Scientist: The target is a CoA-binding protein from a Tissierellia bacterium, possibly one domain of it. The site spans helices and loops from both ends of its chain.

Target sequence: MKELIEKALEKKKWAVVGASGNAERFGYKILKHLDRLGYEVYPVNPNYDQISTHKCYPTVGDIPGGVDVVNVVVNPKLSKAMLEEGDFSELSALWFQPGSFNDETIELAKQKNPNVIHGHCVLVEAPPNY

Starting nanobody, numbered sequentially: QVQLVESGGGLVQAGGSLRLSCAASGFTLSEEILYWYRQAPGKEREWVAAILDLGATIRYADSVKGRFTISRDNAKNTVYLQMNSLKPEDTAVYYCNVDKFSENVPTENYWGQGTQVTVSA

A model of the two together, with the target as the first chain:
Amino acid sequence: MKELIEKALEKKKWAVVGASGNAERFGYKILKHLDRLGYEVYPVNPNYDQISTHKCYPTVGDIPGGVDVVNVVVNPKLSKAMLEEGDFSELSALWFQPGSFNDETIELAKQKNPNVIHGHCVLVEAPPNY
Amino acid sequence: QVQLVESGGGLVQAGGSLRLSCAASGFTLSEEILYWYRQAPGKEREWVAAILDLGATIRYADSVKGRFTISRDNAKNTVYLQMNSLKPEDTAVYYCNVDKFSENVPTENYWGQGTQVTVSA
Repeated sequence: MKELIEKALEKKKWAVVGASGNAERFGYKILKHLDRLGYEVYPVNPNYDQISTHKCYPTVGDIPGGVDVVNVVVNPKLSKAMLEEGDFSELSALWFQPGSFNDETIELAKQKNPNVIHGHCVLVEAPPNY
Repeated sequence: QVQLVESGGGLVQAGGSLRLSCAASGFTLSEEILYWYRQAPGKEREWVAAILDLGATIRYADSVKGRFTISRDNAKNTVYLQMNSLKPEDTAVYYCNVDKFSENVPTENYWGQGTQVTVSA
């Protein structure tokens, strides 16, 4: 898991599924954290057209040119729905935040891509360099 | 006005213990991620530990794992770093750091003044 996390953090293009316009929500905090670290970030949430300075997309598939890493910040039911509707085979990683997965979610995710990260928070795994 | 204040540093013999505190005013720590960093003379600043929510997500640098424990007291709006089995290589100024996320403004990055920890052989 550690090596996969390190490899994912080297990639430039990220989607945040469950990004939010509410600064109290982790979907917002994760989006801004990754943006601040210099990643090219794409928020994904069908309820928003824009979050902060970023255009928001209804699905991962709607992101022009695709992404390297998908960070998932929705409940397990919505995580499963996302996995059933999309193609994730070319990602470098699928990264499920704490609270976004159960055993069924991870089993399905591994069928879509072998590079699955779960039980780790990107805010903690990628502390800013100062 | 947002402020972070570290305290609890000092001089201690190798094998000893210290507890650092990072007290926040002007915002609520429990809603934010807090990092501890340290910087020894002539060295680059390095990350030491992170805490997000009470007990939910905590991570330590490999050099301190098993010796340091990070915890949070939400009633006092304070984060602690319990440092046990201290070694001379732990000698540094220790800083707490918080990123505060707000809508429609740049992310604000707050630091305390630092607290000196000196571990004698």

Colleague: All structures and binding outcomes here are computed, not measured.

Scientist: On the binder, what about tyrosine 35 to glutamate with threonine 57 to serine? Tyr35 hydrogen-bonds to the target's Leu123 backbone and lies against its Pro127 and Pro128; Thr57 touches its Val124.

Colleague: Predicted binding is greatly reduced, and no reliable pose emerges. A charge probably suits those nonpolar prolines poorly, though neither mutation is isolated. The start remains the incumbent, the best design so far.

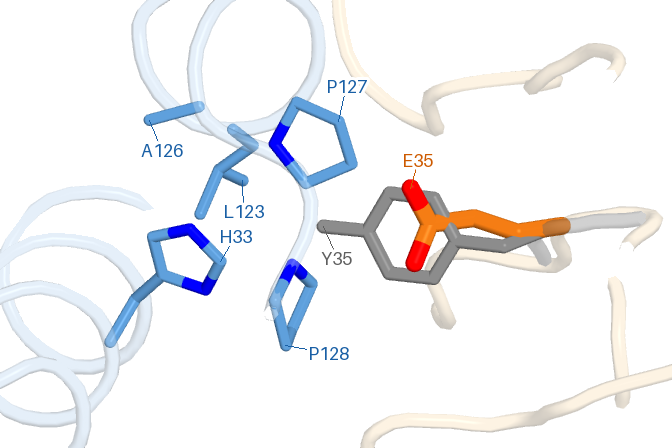
Tyrosine 35 to glutamate, overlaid on the earlier pose, with the old side chain gray, the new orange, and target residues including Leu123 and Pro127 blue. Here and below, any dashes link polar atoms that lie close in one sampled model; the text counts only contacts that most of the models share.

Scientist: And glutamate 32 to asparagine with phenylalanine 101 to asparagine? Glu32 forms a salt bridge with target Lys29; Phe101 nestles among target Tyr28, Lys29, Lys32 and His33.

Colleague: This badly underperforms in silico, with uncertain placement. Losing a charge pair and a broad ring together is a plausible cause.

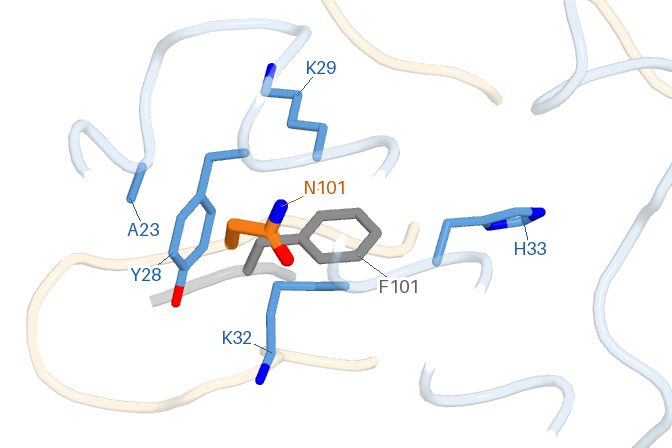
Phenylalanine 101 to asparagine beside target Tyr28 and His33.

Scientist: Aspartate 99 to valine with serine 102 to tyrosine? Asp99 pairs with target Arg36 and hydrogen-bonds to target Tyr130; Ser102's backbone bonds to target Tyr28.

Colleague: Predicted binding is improved, making this the incumbent. Val99 rests against Arg36, and Tyr102 keeps the backbone bond. Binder Asn97 now bonds to Tyr130, and binder Leu54 meets target Phe26. The salt bridge seems dispensable, but neither mutation can take sole credit.

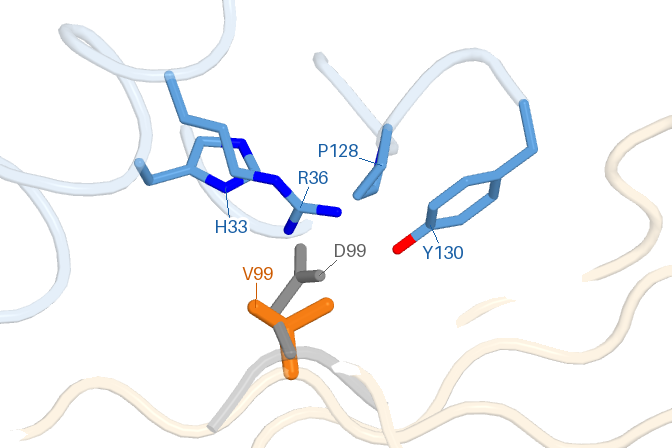
Aspartate 99 to valine near target Arg36 and Tyr130.

Scientist: Isoleucine 33 to tyrosine with leucine 52 to tyrosine? Ile33 touches target Leu123 and Val124; Leu52 touches target Phe26 and Cys121.

Colleague: That is predicted to weaken binding, and the pose changes. Tyr33 contacts target Phe26 and Lys29, hydrogen-bonding to the lysine, while Tyr52 only grazes Phe26. Two rings may overcrowd this patch.

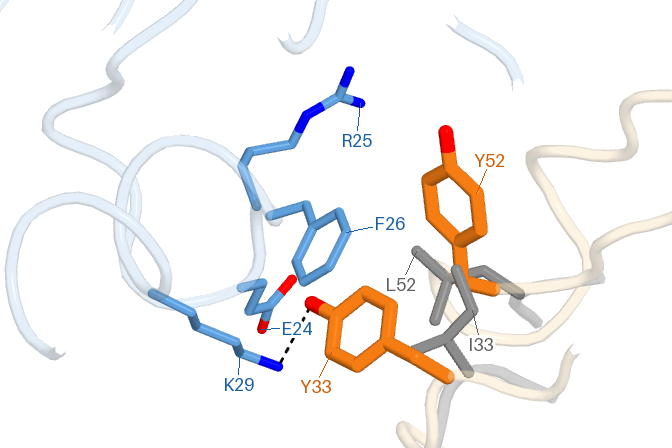
Isoleucine 33 to tyrosine and leucine 52 to tyrosine near target Phe26 and Lys29, with the old binder overlaid on the new pose.

Scientist: Asparagine 97 to glycine with glutamate 103 to aspartate? Asn97 bonds to and touches target Tyr130; Glu103 touches target Ala23 and bonds to its backbone.

Colleague: Predicted binding is sharply reduced. Asp103 keeps the hydrogen bond, but Gly97 makes no lasting contact. Binder Ile33 and Arg59 lose interactions with target Val124, despite gains elsewhere. Glycine may both remove an anchor and loosen the base of CDR3.

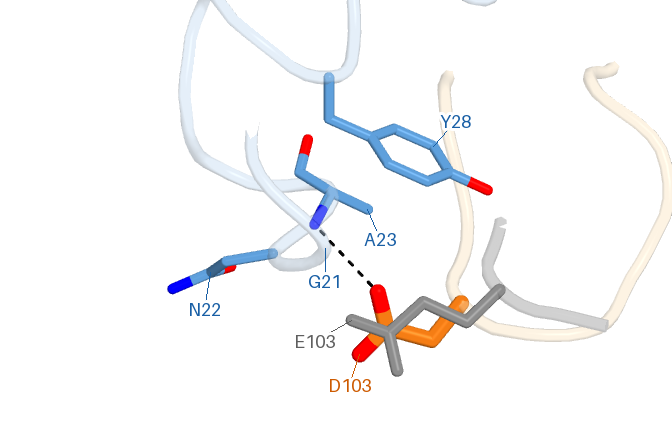
Glutamate 103 to aspartate beside target Asn22 and Ala23.

Scientist: Tyrosine 35 to glutamate, now with leucine 54 to isoleucine? Tyr35 holds the target's Leu123 backbone and prolines; Leu54 touches its Phe26.

Colleague: The pair is predicted to destabilize the complex severely, leaving no dependable pose. Glu35 fares poorly with either partner, which casts suspicion on it.

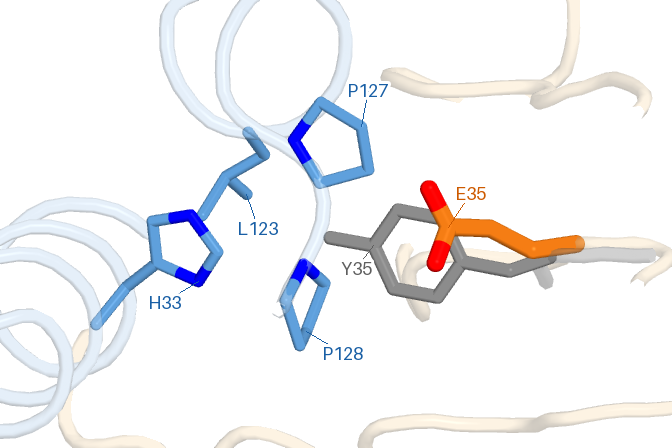
Tyrosine 35 to glutamate, overlaid on the earlier pose, near target Leu123 and Pro128.

Scientist: Phenylalanine 101 to tyrosine with valine 105 to glycine? Phe101 lies along the target helix bearing His33; Val105 has no regular partner.

Colleague: This outperforms the incumbent in silico and replaces it. Tyr101 keeps the ring's contacts and adds a hydrogen bond to His33. That is the likely gain, although Gly105, also without steady contact, could alter the loop.

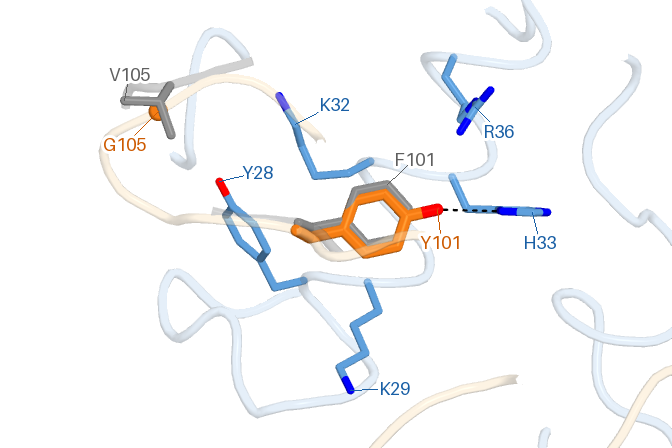
Phenylalanine 101 to tyrosine and valine 105 to glycine, with target Lys32 and His33.

Scientist: Leucine 52 to serine with threonine 57 to serine? Leu52 meets target Phe26 and Cys121; Thr57 meets target Val124.

Colleague: These are predicted to strengthen binding, and both carry forward. Ser52 only brushes Val124, while Ser57 touches Val124 and Cys121 and bonds to the cysteine's backbone. Binder Ile33 and Asp53 reach Phe26, and binder Val99 reaches target Pro128. Smaller side chains may let CDR2 settle closer. Ser57's earlier poor showing therefore probably reflects Glu35.

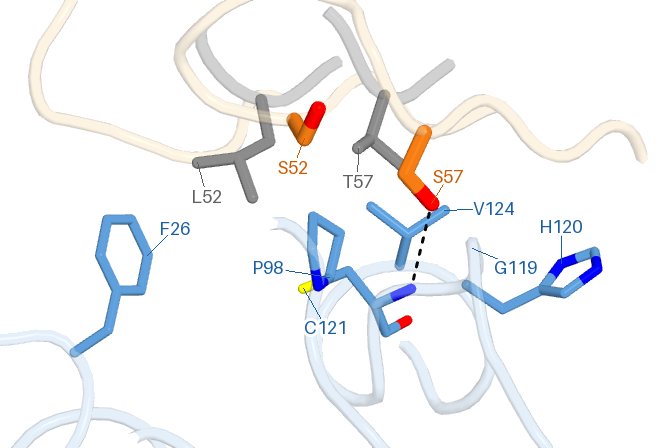
Leucine 52 to serine and threonine 57 to serine near target Phe26, Cys121 and Val124.

Scientist: Glutamate 31 to arginine with valine 99 to tyrosine? Glu31 sits near like-charged target Glu24, and its backbone bonds to target Lys29; Val99 touches target Pro128.

Colleague: Predicted binding is greatly reduced. The new contacts look attractive: Arg31 forms a salt bridge with Glu24, and Tyr99 touches target Arg36, Pro128 and Tyr130, bonding to the arginine. But binder Asn109 loses its bond to Arg36, and binder Tyr102 its bond to target Tyr28. The added bulk may displace CDR3.

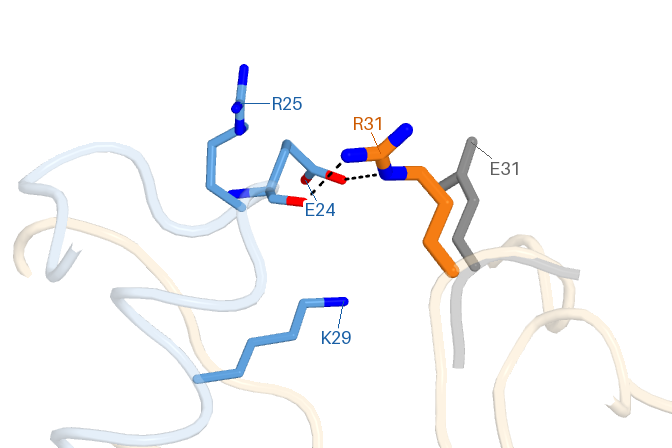
Glutamate 31 to arginine beside target Glu24 and Lys29.

Scientist: Tyrosine 35 to lysine with tyrosine 101 to tryptophan? Besides their ring contacts, these tyrosines bond to target Leu123 and His33, respectively.

Colleague: The design heavily underperforms in silico, without a trustworthy pose. Positive charge appears no more welcome at 35 than negative, so tryptophan cannot be judged separately.

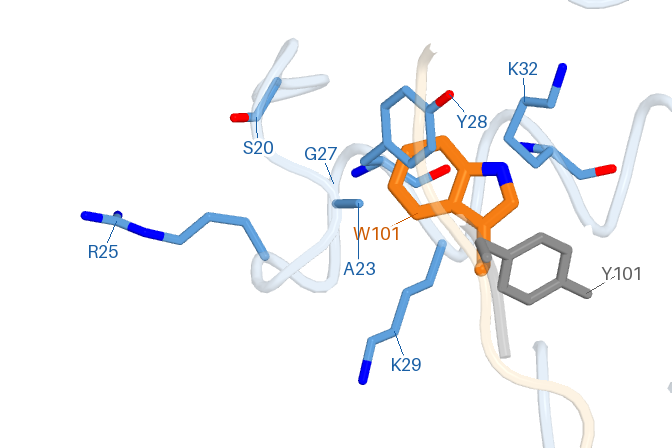
Tyrosine 101 to tryptophan, overlaid on the earlier pose, near target Tyr28 and Lys29.

Scientist: Aspartate 53 to tryptophan with tyrosine 101 to glutamate? Asp53 touches target Phe26; Tyr101 spans target Tyr28, Lys29, Lys32 and His33.

Colleague: Predicted binding is reduced. Trp53 adds target Cys121, and Glu101 pairs with target Arg36 but leaves His33. Binder Glu31 and Tyr102 lose their backbone bonds. The new contacts apparently cannot replace the tyrosine.

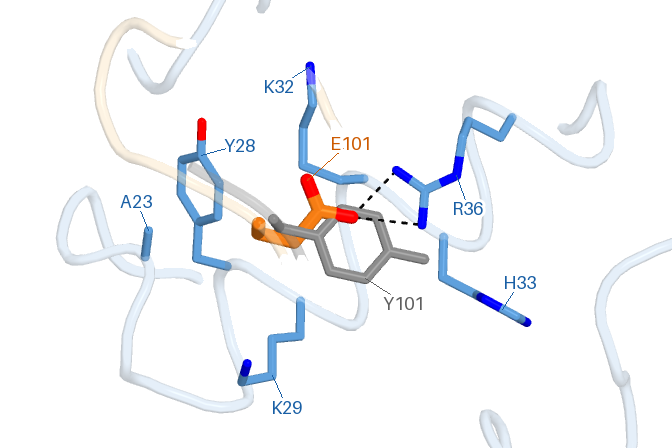
Tyrosine 101 to glutamate near target His33 and Arg36.

Scientist: Tyrosine 35 to serine with tyrosine 101 to phenylalanine? Tyr35 engages the target's Leu123 and prolines, Tyr101 its His33 helix.

Colleague: That is predicted to weaken binding drastically, and the pose is unresolved. Earlier designs accommodate Phe101, so Ser35 is the likelier cause: it has a hydroxyl but lacks tyrosine's ring and reach.

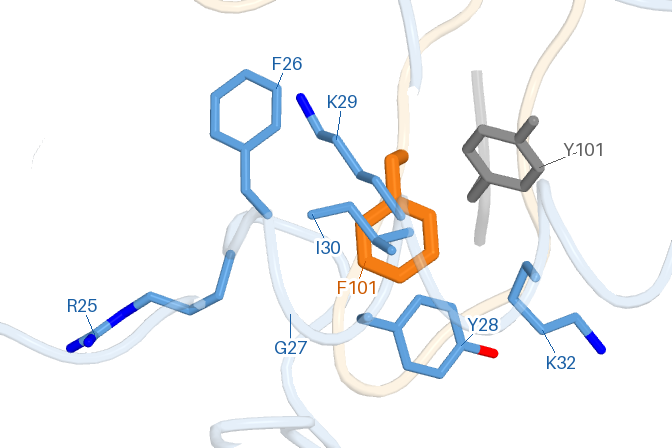
Tyrosine 101 to phenylalanine, overlaid on the earlier pose, near target Tyr28 and Lys32.

Scientist: Tyrosine 101 to leucine with asparagine 109 to serine? Tyr101 grips that same helix; Asn109 bonds to target Arg36 and Tyr130.

Colleague: Predicted binding is much reduced. Ser109 keeps both bonds, but Leu101 misses target His33, and binder Tyr102 and Glu103 lose their hydrogen bonds. Hydrophobicity at 101 seems insufficient to seat the loop.

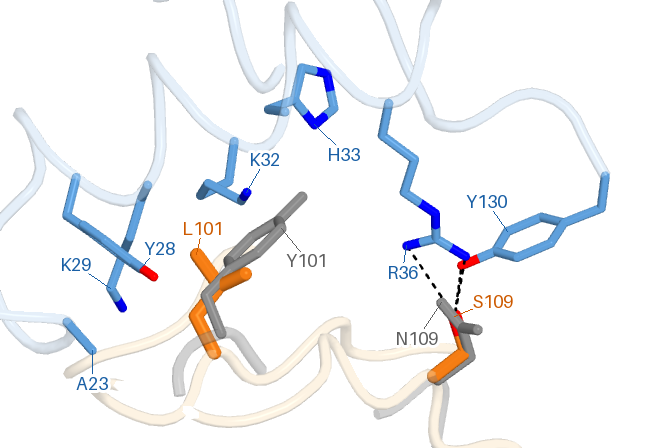
Tyrosine 101 to leucine and asparagine 109 to serine, with target His33, Arg36 and Tyr130.

Scientist: Arginine 59 to methionine with tyrosine 102 to isoleucine? Arg59 forms a salt bridge with target Glu125 and bonds to its backbone; Tyr102's backbone bonds to target Tyr28.

Colleague: These are predicted to destabilize the complex greatly, with no clear placement. Methionine cannot reproduce arginine's polar interactions, and branched isoleucine might distort CDR3; either could be responsible.

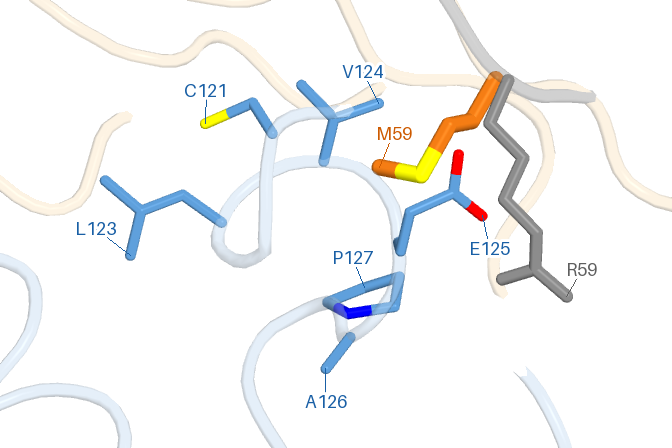
Arginine 59 to methionine, overlaid on the earlier pose, near target Val124 and Glu125.

Scientist: Isoleucine 51 to alanine with tyrosine 101 to glutamine? Ile51 skims target Val124; Tyr101 covers target Tyr28, Lys29, Lys32 and His33.

Colleague: It underperforms in silico. Ala51 remains marginal, while Gln101 retains only Tyr28 and Lys32. A flexible polar side chain probably covers this helix less well than a ring.

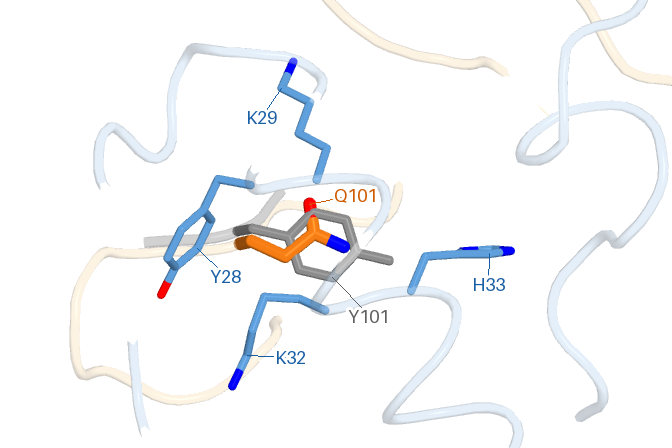
Tyrosine 101 to glutamine beside target Tyr28, Lys29, Lys32 and His33.

Scientist: Glutamate 31 to asparagine with isoleucine 58 to tyrosine? Glu31 neighbors target Glu24 and bonds through its backbone to target Lys29; Ile58 hardly reaches target Val124.

Colleague: Predicted binding is essentially unchanged, so the incumbent stays. Asn31 keeps the backbone bond and hydrogen-bonds to Glu24, Tyr58 stays peripheral, and binder Ser57 loses Val124. Gains and losses may cancel.

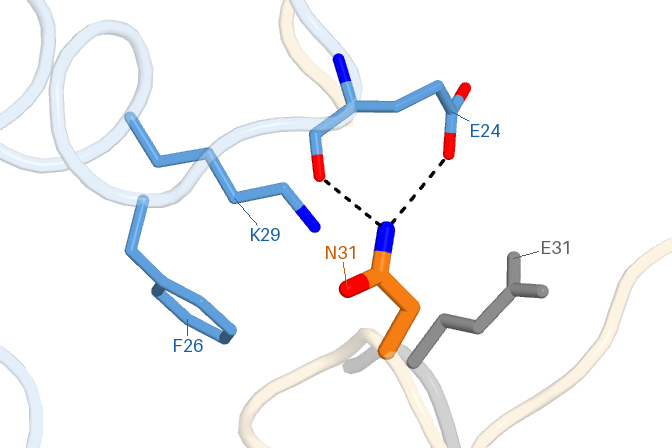
Glutamate 31 to asparagine near target Glu24 and Lys29.

Scientist: Which design is best overall?

Colleague: The one combining leucine 52 to serine, threonine 57 to serine, aspartate 99 to valine, phenylalanine 101 to tyrosine, serine 102 to tyrosine and valine 105 to glycine. Its predicted binding is greatly improved over the start, with a confidently modelled interface.

Final sequence: QVQLVESGGGLVQAGGSLRLSCAASGFTLSEEILYWYRQAPGKEREWVAAISDLGASIRYADSVKGRFTISRDNAKNTVYLQMNSLKPEDTAVYYCNVVKYYENGPTENYWGQGTQVTVSA

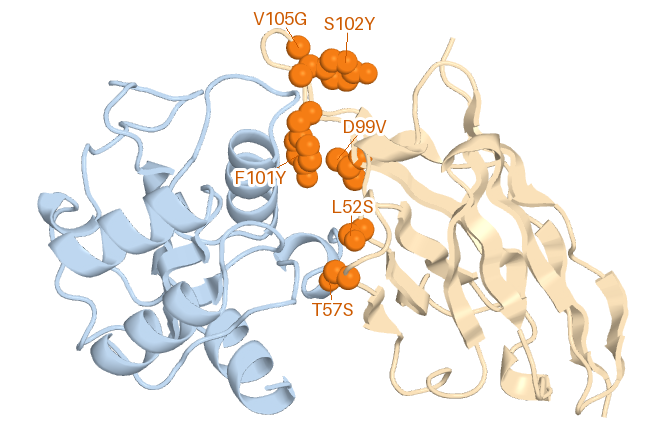
The final complex, with the target pale blue, the binder pale orange and mutated side chains as orange spheres.

Scientist: What does this target want from a binder?

Colleague: The predictions favor tyrosine at binder positions 35 and 101, each combining ring contact with a hydrogen bond: one at target Leu123, Pro127 and Pro128, the other along the target's His33 helix. They favor small residues at 52 and 57, near target Cys121 and Val124, and compact valine at 99 alongside Tyr102.

They also favor keeping binder Glu32 and Arg59 opposite target Lys29 and Glu125, binder Ile33 against target Leu123, and binder Asn97 at target Tyr130. The binder's framework Tyr37, Trp47 and Trp111 also cradle the target's tail, though they are never varied.

They disfavor charged or short residues at 35, nonaromatic ones at 101, rings at both 33 and 52, and new contacts gained at the expense of CDR3's existing hydrogen bonds. Because the mutations come in pairs, each single-position preference remains an inference.